The target is a response regulatory domain-containing protein from Bradyrhizobium.

Target sequence: MADGLSVFLVEDEALIRMMIADMVEELGHHVVAEADNVRDASAFAMTAQYDLAILDINLMGVYVDPVADLIERRGKPFLFATGYGPELLPSLLRRRPILRKPIAMDQLKAMIDSMFPERSAKVPS

Starting nanobody (VHH), numbered sequentially along the chain: QLQLVESGGGLVQAGGSMRLSCAASRNVDFALTGWHRQAPGKQRELVAKIFRGKPTYADSVKGRFTISRDNTKNTVYLQMNSLKVEDTAVYYCAAVPYEDLRAYWGQGTQVTVSS

Folding the sequences together gives this model.
Amino acid sequence: MADGLSVFLVEDEALIRMMIADMVEELGHHVVAEADNVRDASAFAMTAQYDLAILDINLMGVYVDPVADLIERRGKPFLFATGYGPELLPSLLRRRPILRKPIAMDQLKAMIDSMFPERSAKVPS
Amino acid sequence: QLQLVESGGGLVQAGGSMRLSCAASRNVDFALTGWHRQAPGKQRELVAKIFRGKPTYADSVKGRFTISRDNTKNTVYLQMNSLKVEDTAVYYCAAVPYEDLRAYWGQGTQVTVSS
């Protein structure tokens, strides 16, 4: 039985944030917290109850590494979403899962399935 | 570059109806399209959207507003019925096409509901 994951989402572009939230819901998961800036993201990272975090790696020109560190200290899985070109990716890839933006439905599904293999034992409808 | 142009706004009495249109500059499929609004001194909020063919609405407009799309005219509509003074805002069309999955916003159209 694959009950939905609770997802914490950080993305500064309102329309893309809403579309990712819609993708998450369509995949059978639920967005339980959203942030569009580092301050709110840090607060939710520390206090919200979630199974997975999805973080835009460049939030209004500020790297979200400190937010990722807070999530990591809580032992929660997370992935980065990035629109950065190849010249920045090697340093950002170290020890962290990354999706390249723009994020398509199939790409998001595949990443979540790989991170939660027990929950993906059945093909979602 | 994809452009979105809203039209149909203006002044209307409370209880009245109005239809907004959003014309896209190219014929493209959208993963997401919708309407947001921003009242003076407030943050922009979702009004209605269509994601992969499924419409959803903000609670404040449910039952009064209807979003629809005419693929042959490359246009998204917002039918607004039973308008209230609190519906007064600048209404923005928004879309994410499948071809590039980038966010596009229109320039906005003013809707003013008078009592």

All structures and effects on binding described here are computed predictions, and none has been tested by experiment.

The first step makes the substitutions P55→I/D100→N in the starting nanobody. P55, in CDR2, has no stable contact with the target, and D100, in CDR3, only grazes target P102. The variant ranks about the same, so the starting sequence remains the working design. I55 is likewise out of contact and N100 still grazes P102, while binder F51 picks up target M19. Both positions probably lie too far toward the margin for these changes to matter.

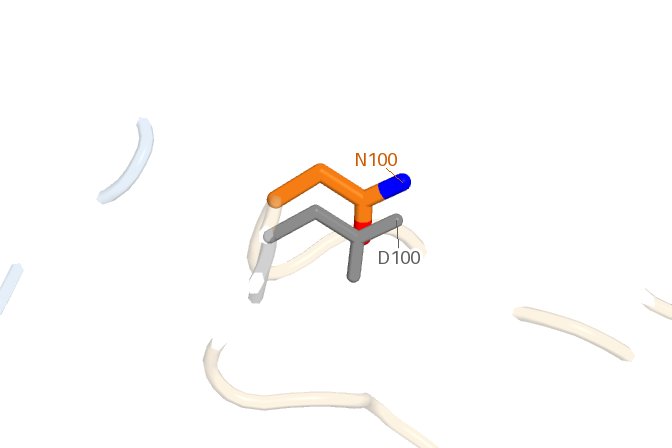
D100→N, with the old side chain in gray and the new one in orange; target residues, blue in these close-ups, are too distant to be drawn here. Here and below, any dashes link polar atoms that lie close in one sampled model; the description keeps to bonds found in a majority of the models.

F51→A/A103→E alters two parts of the interface. In CDR2, F51 lies against target D22, M23, E26 and M105, and in CDR3, A103 sits against target E13, L15 and I16. The pair ranks far worse, and the model finds no reliable placement for the nanobody. Alanine removes a broad aromatic surface, while glutamate brings bulk and a negative charge next to the target's acidic E13. Either could account for the loss.

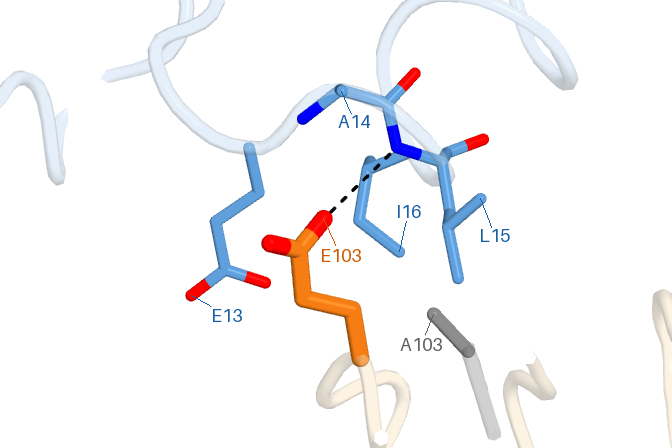
A103→E with target E13, A14, L15 and I16.

F51→N changes only the ring that covers target D22, M23, E26 and M105. The result is a poorer predicted binder whose position on the target is uncertain. A small polar amide is probably a weak replacement for phenylalanine against methionines, whose flexible, sulfur-containing side chains fit well against aromatic faces.

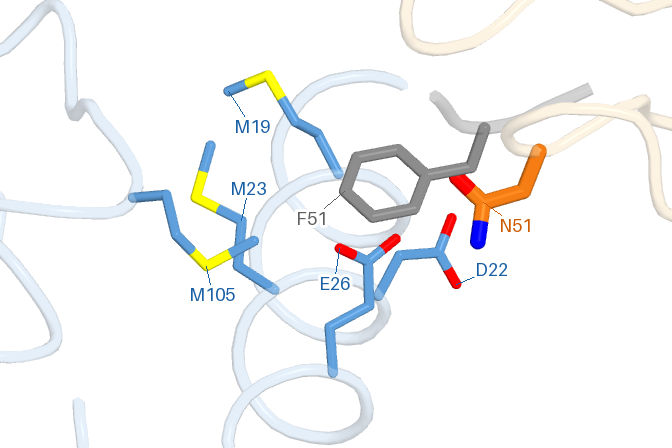
F51→N with target M19, D22, M23, E26 and M105.

Next comes K49→R in CDR2, where the lysine rests on target M18 and forms a salt bridge with target D22. By the model, this variant is far less likely to bind, and no dependable complex emerges. Since arginine keeps the positive charge, charge alone appears insufficient. Its wider, flat tip may not fit where lysine passes M18 to reach D22.

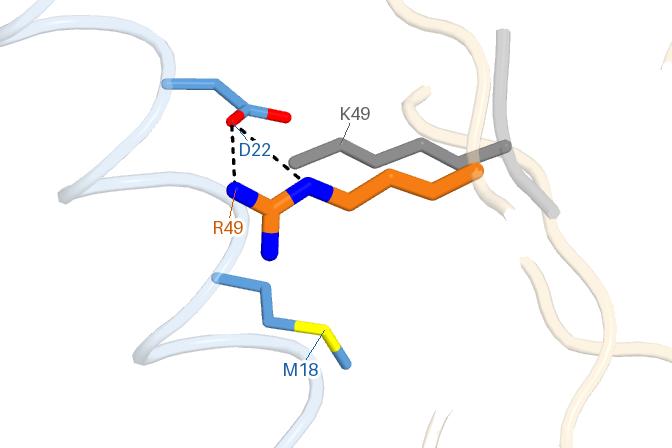
K49→R beside target M18 and D22.

L32→V shortens a CDR1 side chain that nestles among target L15, M18 and M19. It ranks far worse, with no placement firm enough to read contacts from. Valine is also hydrophobic, but it branches closer to the backbone and reaches less far, so it plausibly leaves a gap against this nonpolar face of the target helix.

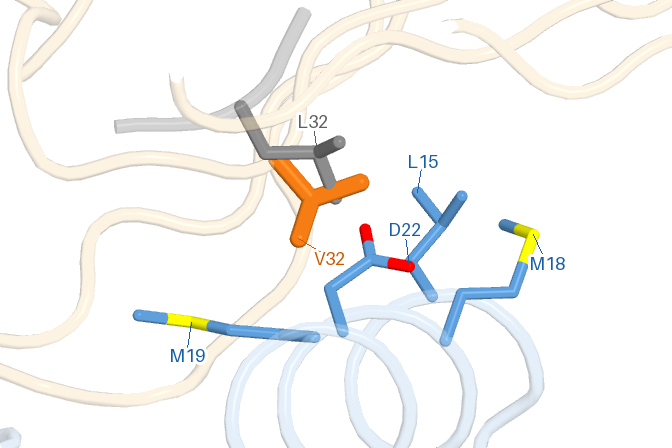
L32→V with target L15, M18, M19 and D22.

K49→V/R52→G replaces two basic residues of CDR2. K49 touches target M18 and pairs with D22, while R52 lies against target E26 and M105 and forms a salt bridge with E26. The variant is a far poorer predicted binder, and the model cannot settle on how it would sit. Neither new residue can make a salt bridge, which likely leaves the target's acidic pair without partners, although the share of each substitution is unknown.

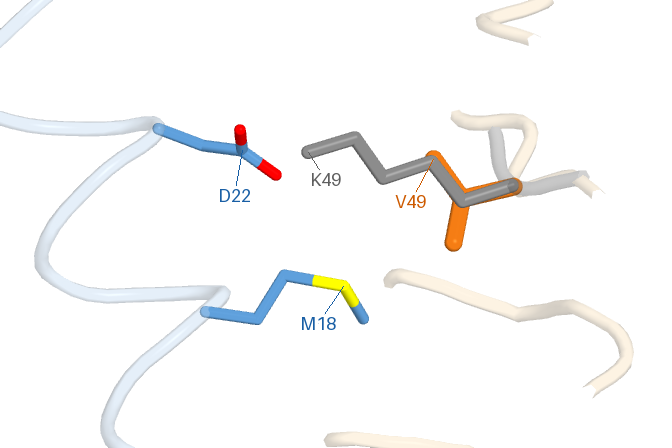
K49→V, laid onto the working design's pose, with target M18 and D22.

In CDR3, A95→V/A103→V enlarges two alanines. A95 only brushes target L15, whereas A103 fits against target E13, L15 and I16. This step ranks far worse and yields no trustworthy arrangement of the complex. Valine may crowd the target at binder position 103 or disturb the base of the loop at position 95, and the paired change cannot distinguish these explanations.

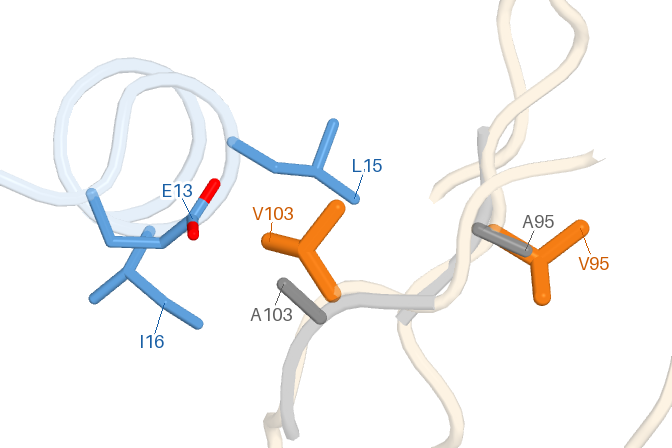
A95→V/A103→V, superimposed on the working design's pose, with target E13, L15 and I16.

F51→Y/R52→Q acts on neighbors in CDR2: the ring over target D22, M23, E26 and M105, and the arginine that pairs with E26. The model rates binding as far less likely and leaves the geometry unresolved. Glutamine gives up the charge that complements E26, and tyrosine adds a hydroxyl that may be awkward to bury near methionines. One or both could be responsible.

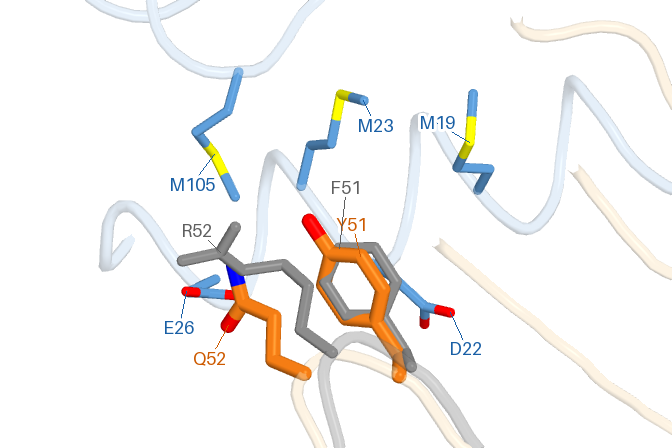
F51→Y/R52→Q, laid onto the working design's pose, with target M19, D22, M23, E26 and M105.

L101→M exchanges one hydrophobic CDR3 residue for another, at a spot where leucine touches target M19, P102 and A104. The variant ranks far better and becomes the working design. Binder M101 keeps target M19 and P102, lets go of A104, and adds target K101 and I103. Elsewhere, binder F51 gains target M19 and loses target M105. The likely reason for the gain is that methionine, longer and unbranched, can bend into the space between the target's helix and its K101 to I103 loop more closely than leucine can.

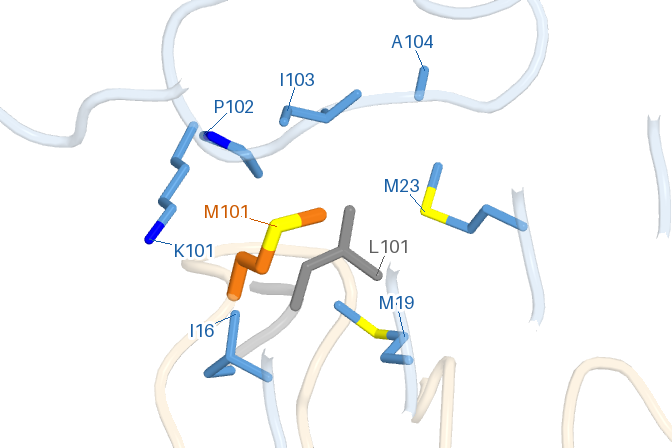
L101→M with target I16, M19, M23, K101, P102, I103 and A104.

With M101 carried forward, F51→G removes the binder side chain that now covers target M19, D22 and M23. This is a far poorer predicted binder. G51 makes no lasting contact, and its neighbors loosen too: binder K49 no longer rests on target M18, and binder R52 loses its packing against target E26 and M105. A new contact from binder Y98 to target M19 does not compensate. The ring seems both to supply contact surface and to steady the rest of CDR2, though glycine's flexibility may add to the effect.

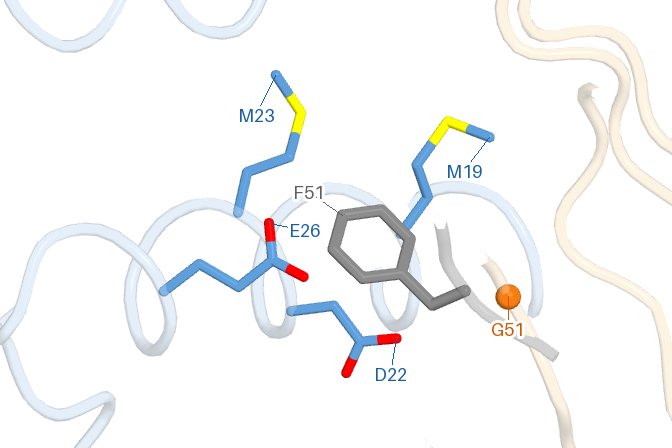
F51→G with target M19, D22, M23 and E26.

F51→N is then tried in the M101 background, replacing the same ring over target M19, D22 and M23. It ranks far worse than the working design, and the nanobody cannot be placed with confidence. Asparagine has now fallen short with either leucine or methionine at binder position 101, which suggests that a better fit in CDR3 does not relieve the need for a large nonpolar group in CDR2.

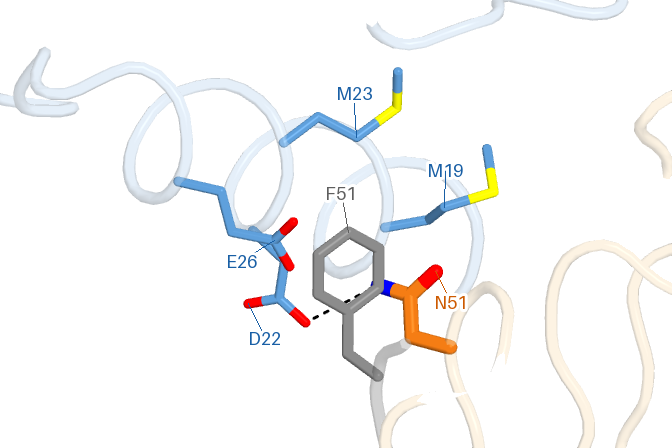
F51→N beside target M19, D22, M23 and E26.

L32→Y/A94→L puts larger side chains in CDR1 and CDR3. In the working design, L32 meets target L15 and M19, and A94 also meets L15. Binding is far less likely by the model, which offers no reliable structure for the complex. Both positions face the same target leucine, so enlarging them together may overfill the space around it. Neither substitution can be blamed on its own.

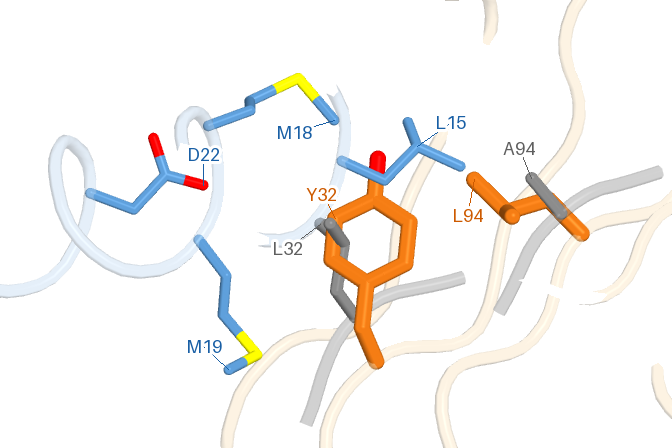
L32→Y/A94→L with target L15, M18, M19 and D22.

Y98→A/R102→E changes two CDR3 residues that make only glancing contact, Y98 with target P102 and R102 with target I16. The variant ranks better, and both substitutions join M101 in the working design. A98 lightly touches target M19 and P102, and E102 still just reaches I16. Binder V96 loses its contact with target I16, and binder M101 loses target K101. These contacts do not explain the improvement. A change in loop shape or overall charge is possible, and the credit cannot be assigned to either substitution.

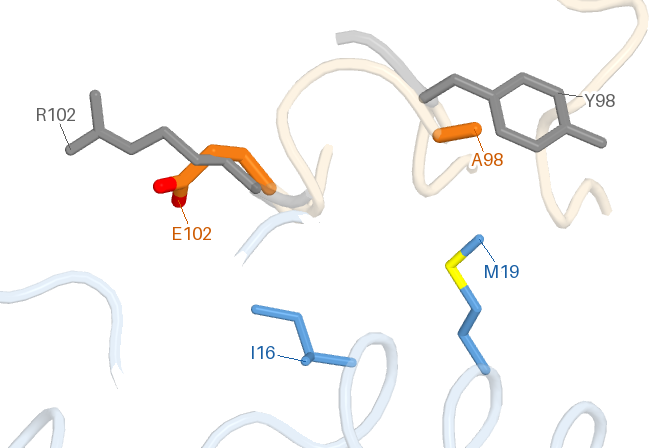
Y98→A/R102→E with target I16 and M19.

A95→Y places an aromatic ring near the start of CDR3, where alanine only skims target L15. The outcome is a poorer predicted binder. Y95 has no more contact with L15 than alanine had, although binder A31 now meets target M19, and binder V96 and M101 meet target I16. The ring may push the loops into a less favorable arrangement without itself engaging the target. Added contacts evidently do not guarantee a better prediction.

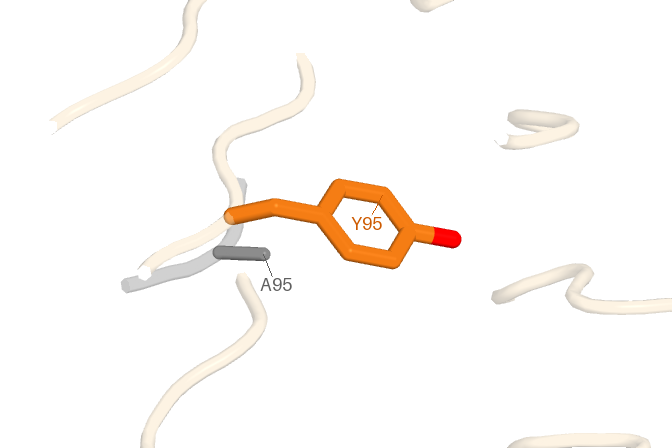
A95→Y, with no target residue near enough to be drawn.

In L32→F/D100→N, the CDR1 leucine being replaced lies against target M18 and M19, and the CDR3 aspartate brushes target P102. The pair ranks worse. F32 keeps M18 but trades M19 for target L15, and N100 stays at the margin. Binder V96 and M101 gain target I16, and M101 also regains target K101. Because D100→N was part of an earlier neutral pair, the fit of the rigid ring at position 32 is the likelier cause, though this step does not isolate it.

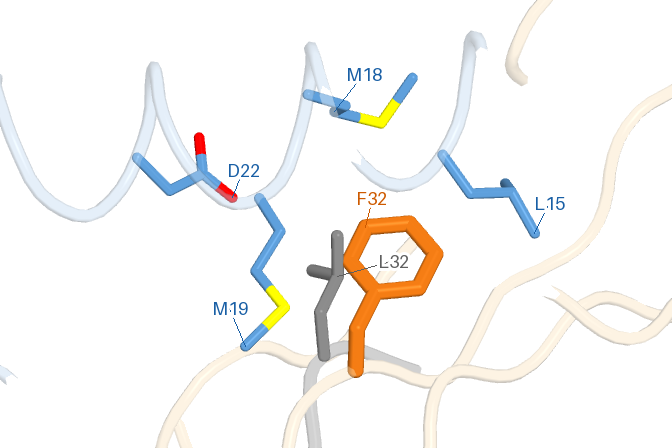
L32→F with target L15, M18, M19 and D22.

D29→V swaps an acidic CDR1 residue that has no persistent target contact for a hydrophobic one. By the model, the variant is about as likely to bind as before, and the working design keeps D29. V29 also stays clear of the target, while binder M101 picks up target K101. The side chain at position 29 probably contributes little to the interface.

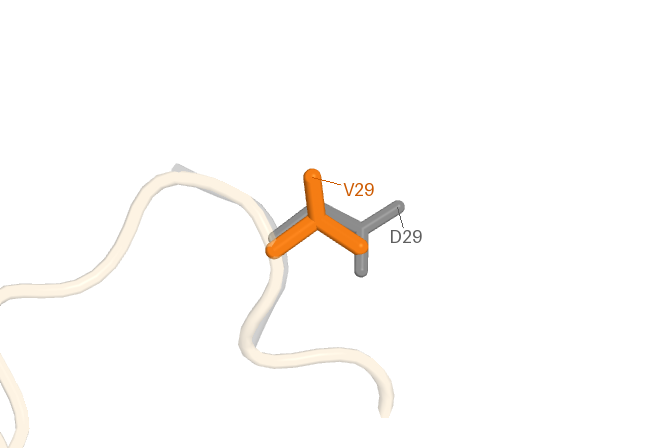
D29→V, with no target residue within drawing distance.

R52→Y/M101→Y introduces tyrosine in both CDR2 and CDR3. R52 forms the salt bridge with target E26 and leans on target M105, while M101 lies among target M19, I20, P102 and I103. The variant ranks far worse. Y52 loses E26 and only grazes target M23 and M105. Y101 keeps the methionine's partners and adds target I16, and binder L32, F51 and V96 gain target L15, M105 and I16, respectively. The missing salt bridge is the most visible cost, but a stiff ring at position 101 could also fit less comfortably than its contacts suggest.

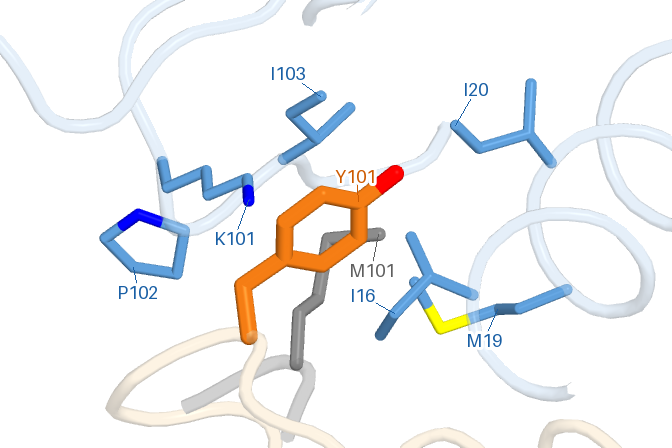
M101→Y with target I16, M19, I20, K101, P102 and I103.

F51→Y/Y104→I modifies the CDR2 ring on target M19, D22 and M23, along with a CDR3 tyrosine that scarcely reaches target L15. It gives a far poorer predicted binder. Y51 holds M19 and D22 but loses M23, and I104 remains peripheral. Binder V96 and M101 gain target I16, and the nanobody's framework W105 forms a hydrogen bond to target E13. The hydroxyl may shift the ring away from M23, which would fit the earlier result with Y51. Both of those variants carry a second substitution, however, and here the loss of Y104 could affect how CDR3 folds.

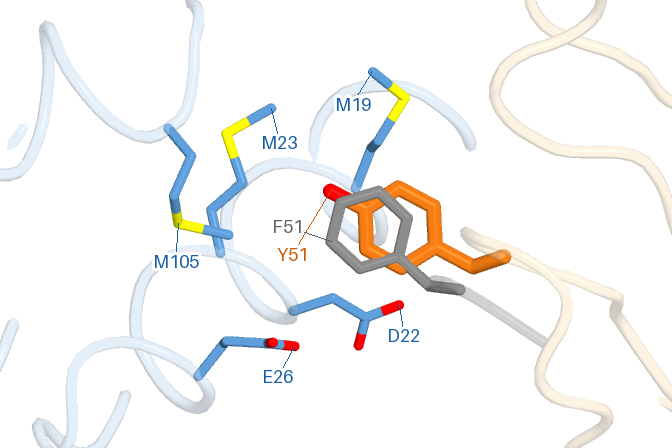
F51→Y with target M19, D22, M23, E26 and M105.

L32→Q/R52→F makes a nonpolar binder position polar and a charged one aromatic. L32 rests on target M18 and M19, and R52 contacts target M105 while pairing with E26. The model finds this variant far less likely to bind. Q32 stays against both methionines and adds hydrogen bonds to the backbone of target M18 and to target D22. F52 still lies against E26 and M105 but cannot form the salt bridge. The new hydrogen bonds may not repay the cost of burying an amide, and E26 is left without its countercharge, so either change could contribute.

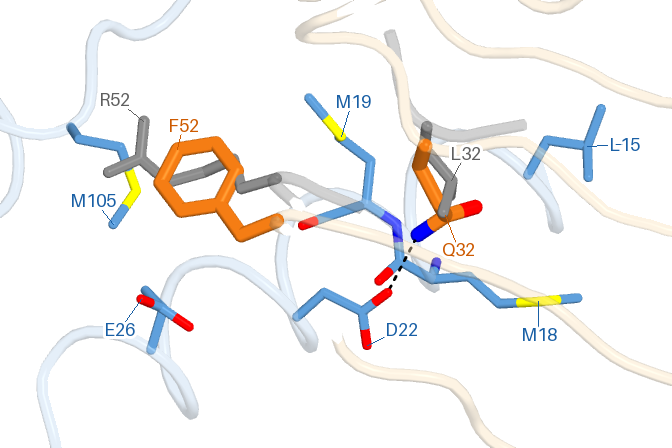
L32→Q/R52→F with target L15, M18, M19, D22, E26 and M105.

The best design overall carries Y98→A/L101→M/R102→E, all in CDR3. It ranks far better than the starting nanobody, and its interface is predicted with confidence.

Final sequence: QLQLVESGGGLVQAGGSMRLSCAASRNVDFALTGWHRQAPGKQRELVAKIFRGKPTYADSVKGRFTISRDNTKNTVYLQMNSLKVEDTAVYYCAAVPAEDMEAYWGQGTQVTVSS

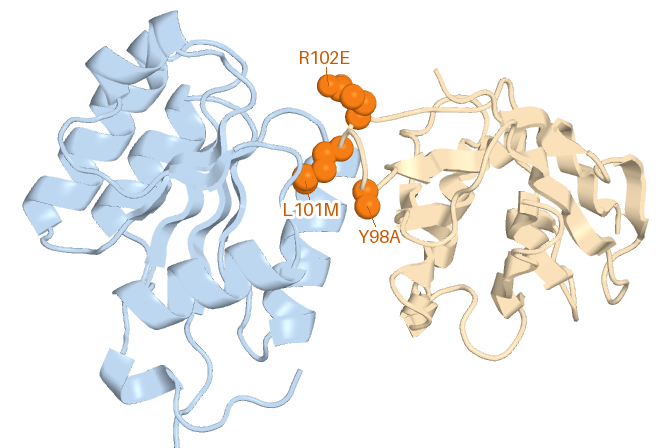
The whole final complex, with the target in pale blue, the binder in pale orange, and the side chains changed by Y98→A/L101→M/R102→E as orange spheres.

The predictions favor a binder that covers the nonpolar helix face formed by target L15, M18, M19 and M23 with closely sized hydrophobic side chains. Leucine is preferred at binder position 32 and phenylalanine at 51. Binder A94, V96, A103 and framework W105 gather around target L15, and framework L46 meets target M18. Along the acidic edge of that helix, the model favors binder K49 opposite target D22 and binder R52 opposite target E26, and even arginine does not stand in for the lysine. The clearest single gain comes from a flexible methionine at binder position 101, which in the final design spans target M19, I20, P102 and I103. Binder A98 and E102 are favored as a pair, for reasons the contacts leave open, while the substitutions tried at positions 29, 55 and 100 appear to matter little.

The predictions argue against shortening binder L32, replacing F51 with a small or polar residue, and putting a bulky ring at position 95. On the weaker evidence of paired substitutions, they also disfavor aromatic or polar residues at binder position 32, tyrosine at 51 or 101, loss of the positive charge at 52, and larger side chains at 94 and 103. Extra contacts alone are a poor guide, since several variants gain them and still rank worse. What the model favors is a close hydrophobic fit with both salt bridges intact.